The binder covered a largely acidic surface of the PspA-associated domain-containing protein from Actinomycetes, where loops, short strands and neighbouring helices placed hydrophobic side chains among the carboxylates. The binder was a nanobody, with three binding loops, CDR1 to CDR3. All structures and binding effects described here were predicted by computation, and experiments might show something different.

Target sequence: MIVRILGEGQWRIDDAVRAELNSLDDEVEAAVRADDSERLGVALSRLHDRVRAIGAELPLDELADSDLILPETDASLAEVRALLSESGEGLIPD

Starting nanobody: QVQLQESGGGLVQAGGSLRLSCAVSGSTSRIVETDWYRQAPGKQRELVASLYSLGRTKYADSVKGRFTITRDNAKNTVYLQMNSLKPEDTAVYYCHAVELIPGRPRGARHYWGQGTQVTVSS

A model of the two together, with the target as the first chain:
Amino acid sequence: MIVRILGEGQWRIDDAVRAELNSLDDEVEAAVRADDSERLGVALSRLHDRVRAIGAELPLDELADSDLILPETDASLAEVRALLSESGEGLIPD
Amino acid sequence: QVQLQESGGGLVQAGGSLRLSCAVSGSTSRIVETDWYRQAPGKQRELVASLYSLGRTKYADSVKGRFTITRDNAKNTVYLQMNSLKPEDTAVYYCHAVELIPGRPRGARHYWGQGTQVTVSS
């Protein structure tokens, strides 16, 4: 699957690790539900660090359509909440 | 469905300024990010500036304090104000947009303009 971190880039990620990414995404959603911006920052950093670590980064001039978009690292609670509203029930599809 | 058209490139002296425009046409309601990229000959394309849907901005370190990305919603146009230009800013500048796909709430489409040349002479 192709995952974009908004404002940063795109990574090709093996579908076999989807469950791990969903677990990290659940923590992002939990932080938003708790209205906890410090917890959100930690959860986003962990999710992004894992994407960067396991993904193969795509060249910026070869950007493909994304299967999944993730919020930018410094996104506020309001920005993540807006993205979740538009994206459905989470940041990572089932 | 979204079309991007850049303008405002040209030749400028070092230390000068240019303002690039990206006219956005088509349905824009699901655009979550608009960016400027640049690519110099023989180099990889690099992200220059980003504008998110709620108005927050981000810049590459190489252009911070010199470039400003803004949006005019009435004109559906995104601008890149480039000040204190250096010869190393010489590149083709590309407008880019990220649109959420209707009916696919987790997917996104990417759109590119055709690019506009900026040349900074010493």

Residues are numbered sequentially along each chain, not by an antibody scheme. Each round made substitutions in the running best, initially the starting nanobody, and was judged against it.

Round 1 changed Y to K at position 52 and L to P at position 54, both in CDR2, and gave a far poorer predicted binder. Y52 had rested against the target's L6, G7 and E72, and L54 against its helical residues A78 and E79. Neither replacement could be placed reliably. Lost packing or a loop distorted by proline may have been responsible.

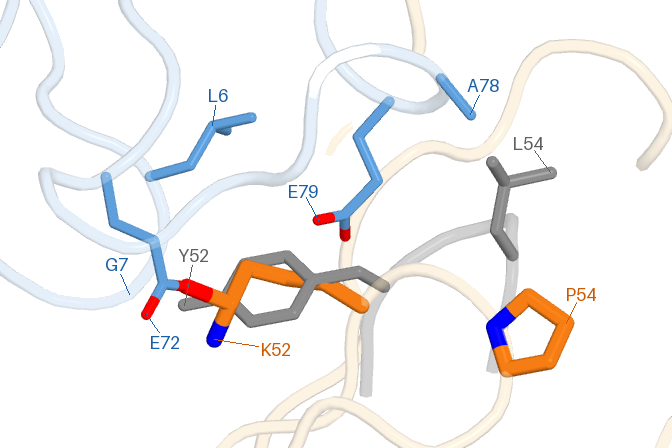
Y to K at position 52 and L to P at position 54 near target L6, G7, E72, A78 and E79, with old side chains gray, new ones orange and target residues blue. Each close-up shows one of several predicted models, with close polar atoms joined by dashes; the text counts only contacts that most of the models share.

In round 2, S to I at position 53 in CDR2 was predicted to improve binding. Serine had made no lasting contact, whereas isoleucine lay against the target's A82, probably burying more nonpolar surface on that helix. The binder's R104 also gained a salt bridge to target D67. This design became the running best.

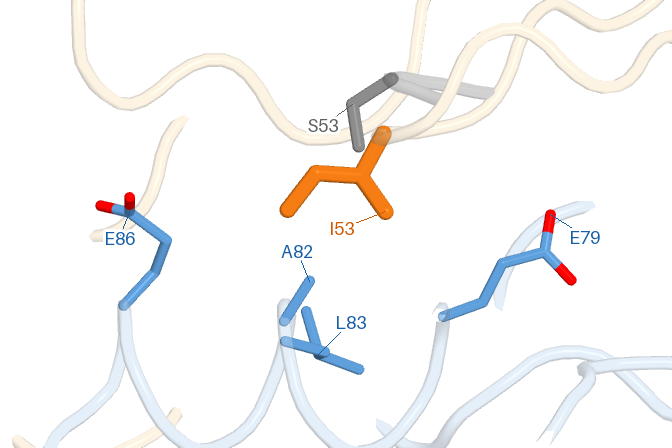
S to I at position 53, with target E79, A82, L83 and E86.

Round 3 combined Y to E at position 52 with P to H at position 105 in CDR3, and was predicted to destabilize the complex greatly. Glutamate put a negative charge beside the target's E72, where tyrosine had packed, while position 105 shifted from target P93 to N22. Repulsion was a plausible cause, although neither substitution was tested alone.

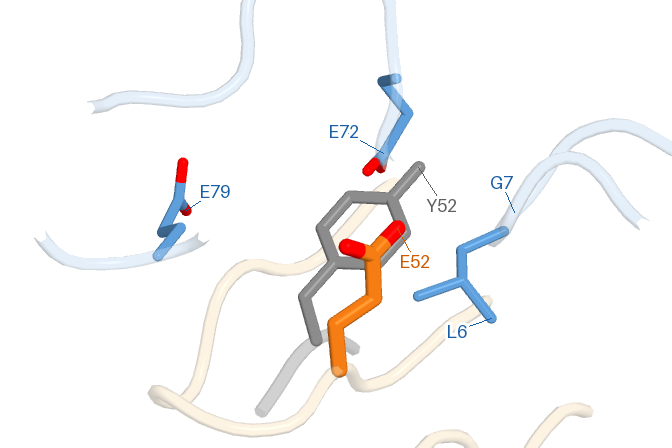
Y to E at position 52, with target L6, G7, E72 and E79.

In round 4, R to V at position 106 and G to F at position 107, both in CDR3, were predicted to impair binding severely. Arginine had formed a salt bridge with target D25, hydrogen-bonded to the backbone of I69 and G90, and lain against L68, L84, S87 and L91. Valine kept only S87. Phenylalanine met target D67, which glycine had only grazed, but this evidently did not compensate.

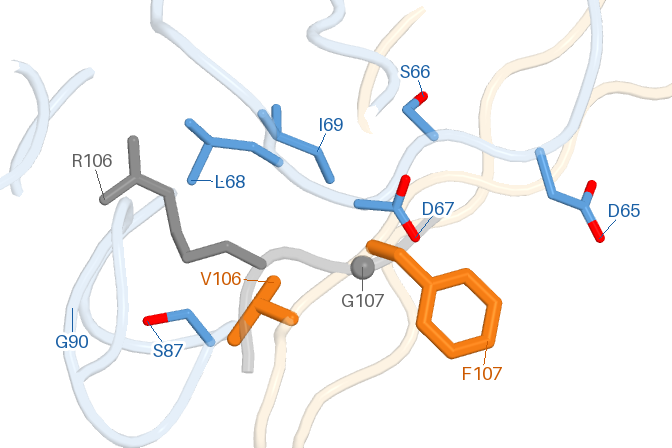
R to V at position 106 and G to F at position 107, with target D67, L68, I69, S87 and G90.

Round 5 changed only R to Y at position 106, and the result was a far poorer predicted binder. Tyrosine kept the main-chain hydrogen bond with target I69 and spread along the loop from E89 to P93, but lost the D25 salt bridge and the packing against L68 and L84. Together with the valine result, this suggested that the site needed arginine's charge and reach.

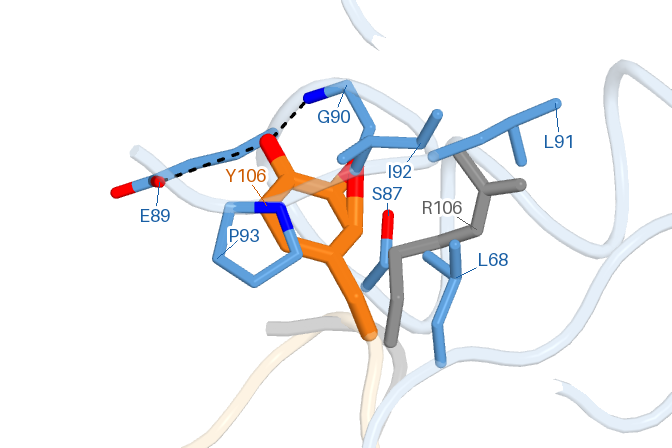
R to Y at position 106, with target L68, S87 and E89 to P93.

Round 6 paired K to V at position 58 in CDR2 with R to H at position 109 in CDR3, and was predicted to stabilize the complex. Lysine had by now only brushed target D74, and valine made no lasting contact. Histidine stayed against target D65, as arginine had, and added a hydrogen bond to it. Either substitution could have supplied the benefit, and both were carried forward.

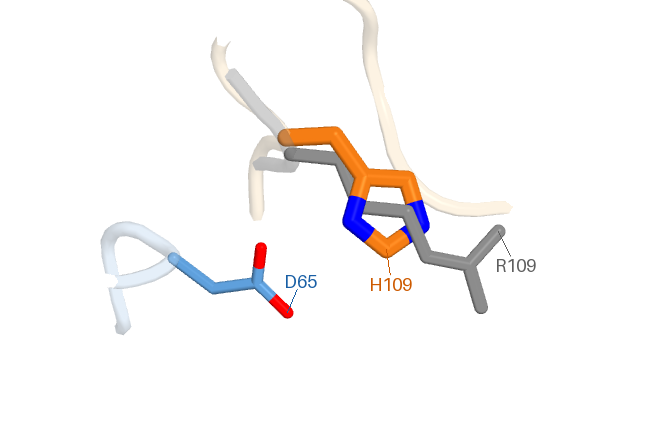
R to H at position 109, with target D65.

In round 7, P to K at position 105 gave a poorer predicted binder. Proline had scarcely reached the target, and lysine found no steady partner, while the binder's adjacent R104 lost its salt bridge to target D67. Proline's rigid ring may have helped by holding CDR3 in shape.

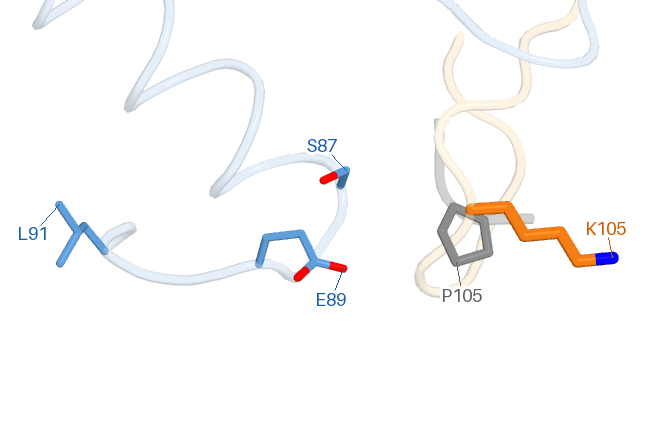
P to K at position 105, with target S87, E89 and L91.

Round 8, H to T at position 110 in CDR3, produced a better predicted binder. Histidine had contacted target R4, Q10 and S66. The smaller threonine hydrogen-bonded to R4, and the binder's framework residue W112 gained packing and a hydrogen bond with target L60. A closer local fit may have outweighed the loss of the salt bridge between binder E33 and target R4. The substitution joined the running best.

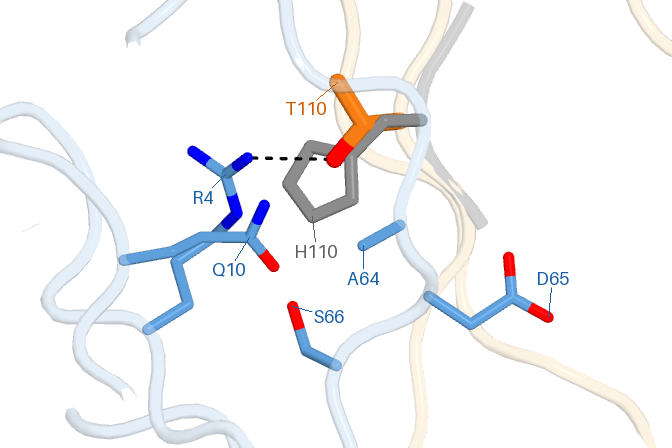
H to T at position 110, with target R4, Q10 and S66.

In round 9, R to Q at position 30 in CDR1 and P to L at position 105 were predicted to impair binding. Glutamine settled against target E86, which arginine had only skimmed, and leucine, like proline, made marginal contact. The binder's R106, however, lost its salt bridge to target D25. This again hinted at a structural role for proline, though position 30 may have contributed.

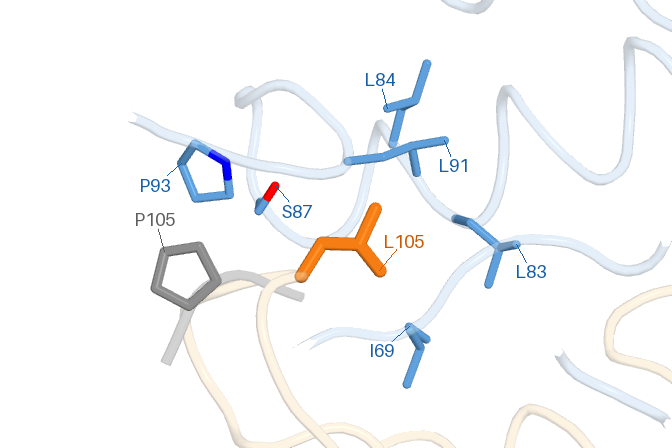
P to L at position 105, with target I69, S87, L91 and P93.

Round 10 changed T to I at position 34 in CDR1 and H to R at position 109, and was predicted to stabilize the complex. Threonine had lacked a steady partner, whereas isoleucine met the target's hydrophobic L91 and I92. The restored arginine replaced histidine's hydrogen bond to target D65 with a salt bridge, and binder R30 gained hydrogen bonds to the target backbone at A82 and S85. Both substitutions suited their surroundings and were kept, but their contributions could not be separated.

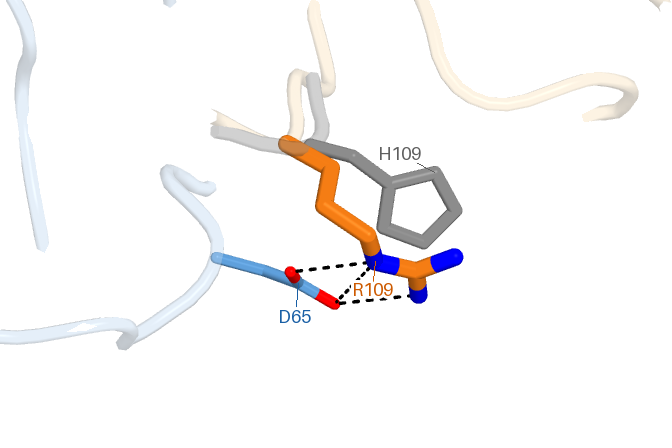
H to R at position 109, with target D65.

In round 11, I to L at position 34 and R to A at position 109 made a poorer predicted binder. Leucine reached target L91 but no longer I92, and alanine gave up the salt bridge to D65. Binder R30 also lost its hydrogen bonds to the target backbone. Any of these losses could have mattered.

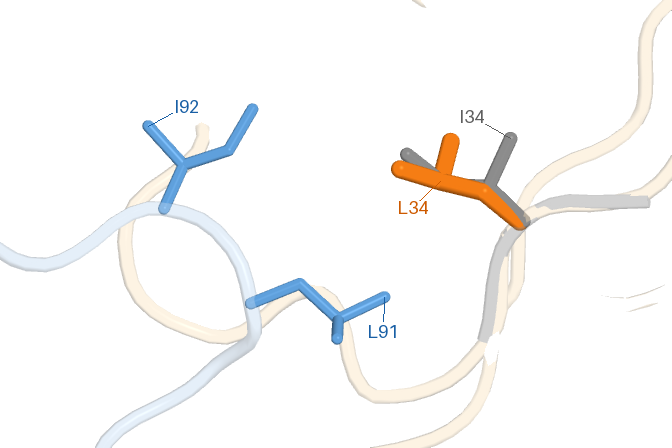
I to L at position 34, with target L91 and I92.

Round 12, G to S at position 107, left predicted binding essentially unchanged. Serine hydrogen-bonded to the backbone of target D67, which glycine had hardly touched, but binder R104 lost its salt bridge to that residue. The effects may have cancelled, and the running best kept glycine.

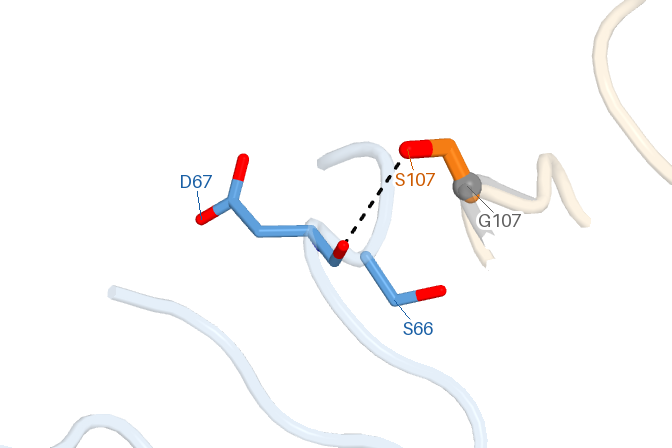
G to S at position 107, with target S66 and D67.

In round 13, V to P at position 98 in CDR3 was predicted to destabilize the complex greatly. Valine had nestled against target R4 and L6, both of which proline only grazed. Proline also lacks a backbone amide hydrogen and may have distorted the base of the loop.

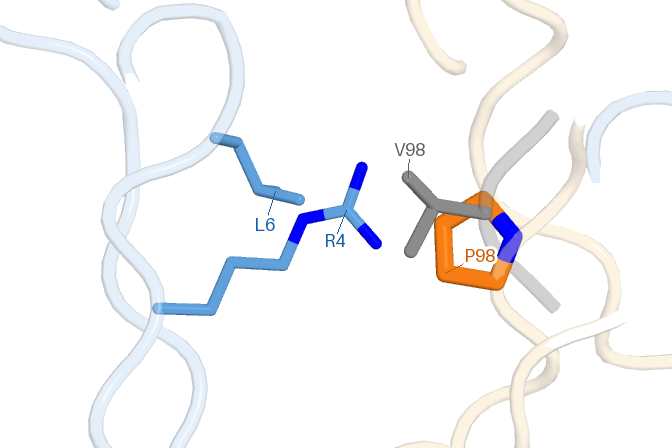
V to P at position 98, with target R4 and L6.

Round 14 changed T to F at position 110 and was predicted to impair binding. Threonine had rested on target R4, and phenylalanine also reached Q10, E62 and L63, but binder A108 lost a hydrogen bond to target S66. Since histidine had also fared worse than threonine, a bulky ring here may have displaced the neighbouring backbone.

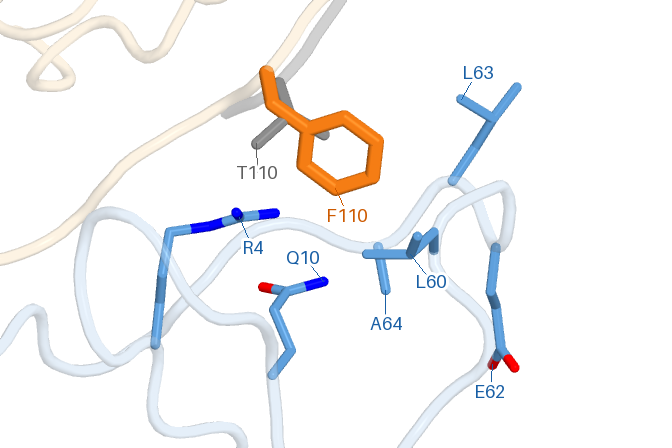
T to F at position 110, with target R4, Q10, E62 and L63.

Round 15 combined I to V at position 31 in CDR1 with P to K at position 105, yielding a far poorer predicted binder. Valine preserved the main-chain hydrogen bond with target L91, and lysine made only glancing contact. Further along the binder's CDR3, A108 lost a hydrogen bond to target S66 and R109 its salt bridge to target D65. Lysine alone had been unfavourable in an earlier design, but valine's share remained unknown.

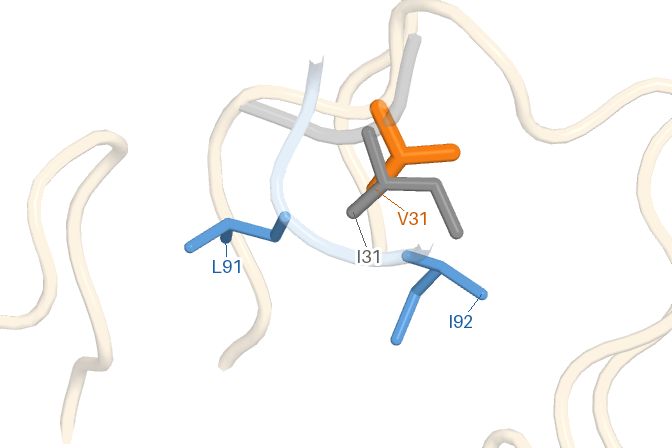
I to V at position 31, with target L91 and I92.

In round 16, R to I at position 30 and V to Y at position 98 were predicted to impair binding severely. Isoleucine touched target E86 but could not replace arginine's hydrogen bonds to the backbone of A82, S85 and G88. Tyrosine stayed against target R4 and hydrogen-bonded to Q10, but left L6. Lost polar anchoring, excess bulk or both may have been to blame.

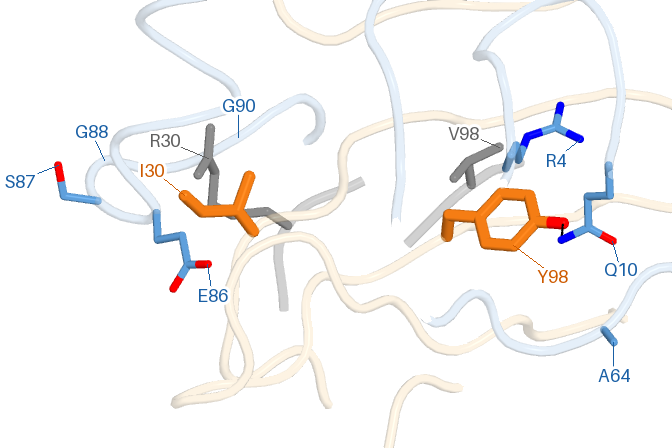
R to I at position 30 and V to Y at position 98, with target R4, Q10, E86 and G88.

The design from round 10 was the best overall, and a far better predicted binder than the starting nanobody. It carried T to I at position 34, S to I at position 53, K to V at position 58 and H to T at position 110, with position 109 back at its original arginine.

Final nanobody: QVQLQESGGGLVQAGGSLRLSCAVSGSTSRIVEIDWYRQAPGKQRELVASLYILGRTVYADSVKGRFTITRDNAKNTVYLQMNSLKPEDTAVYYCHAVELIPGRPRGARTYWGQGTQVTVSS

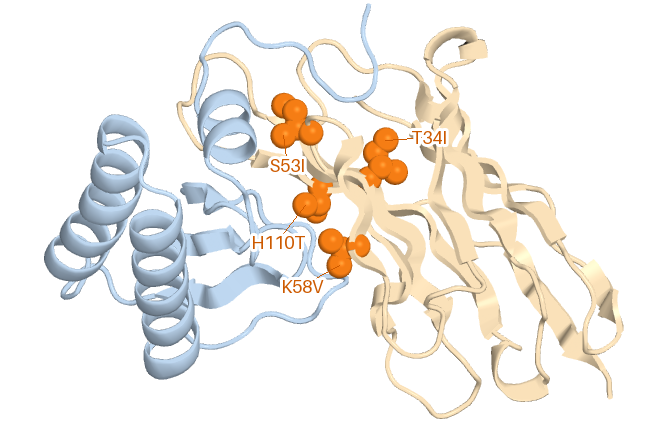
The final complex, with the target pale blue, the binder pale orange and side chains that differ from the start shown as orange spheres.

The predictions favoured a binder that met the target's carboxylates with well-placed arginines. The clearest case was position 106, facing D25 and E29, while arginines at 56, 104 and 109 also formed salt bridges and the one at 30 bonded to the target backbone. Nonpolar packing completed the interface: isoleucine at 53 against target A82, valine at 98 against R4 and L6, and, on evidence from paired substitutions only, isoleucine at 34, tyrosine at 52 and leucine at 54. Proline was preferred at 105 and a small threonine at 110. The predictions disfavoured replacing the arginine at 106, proline at 98, bulky rings at 110 and designs with a charge at 52. Positive charge without a partner, as with lysine at 105, brought no predicted benefit even on this acidic surface.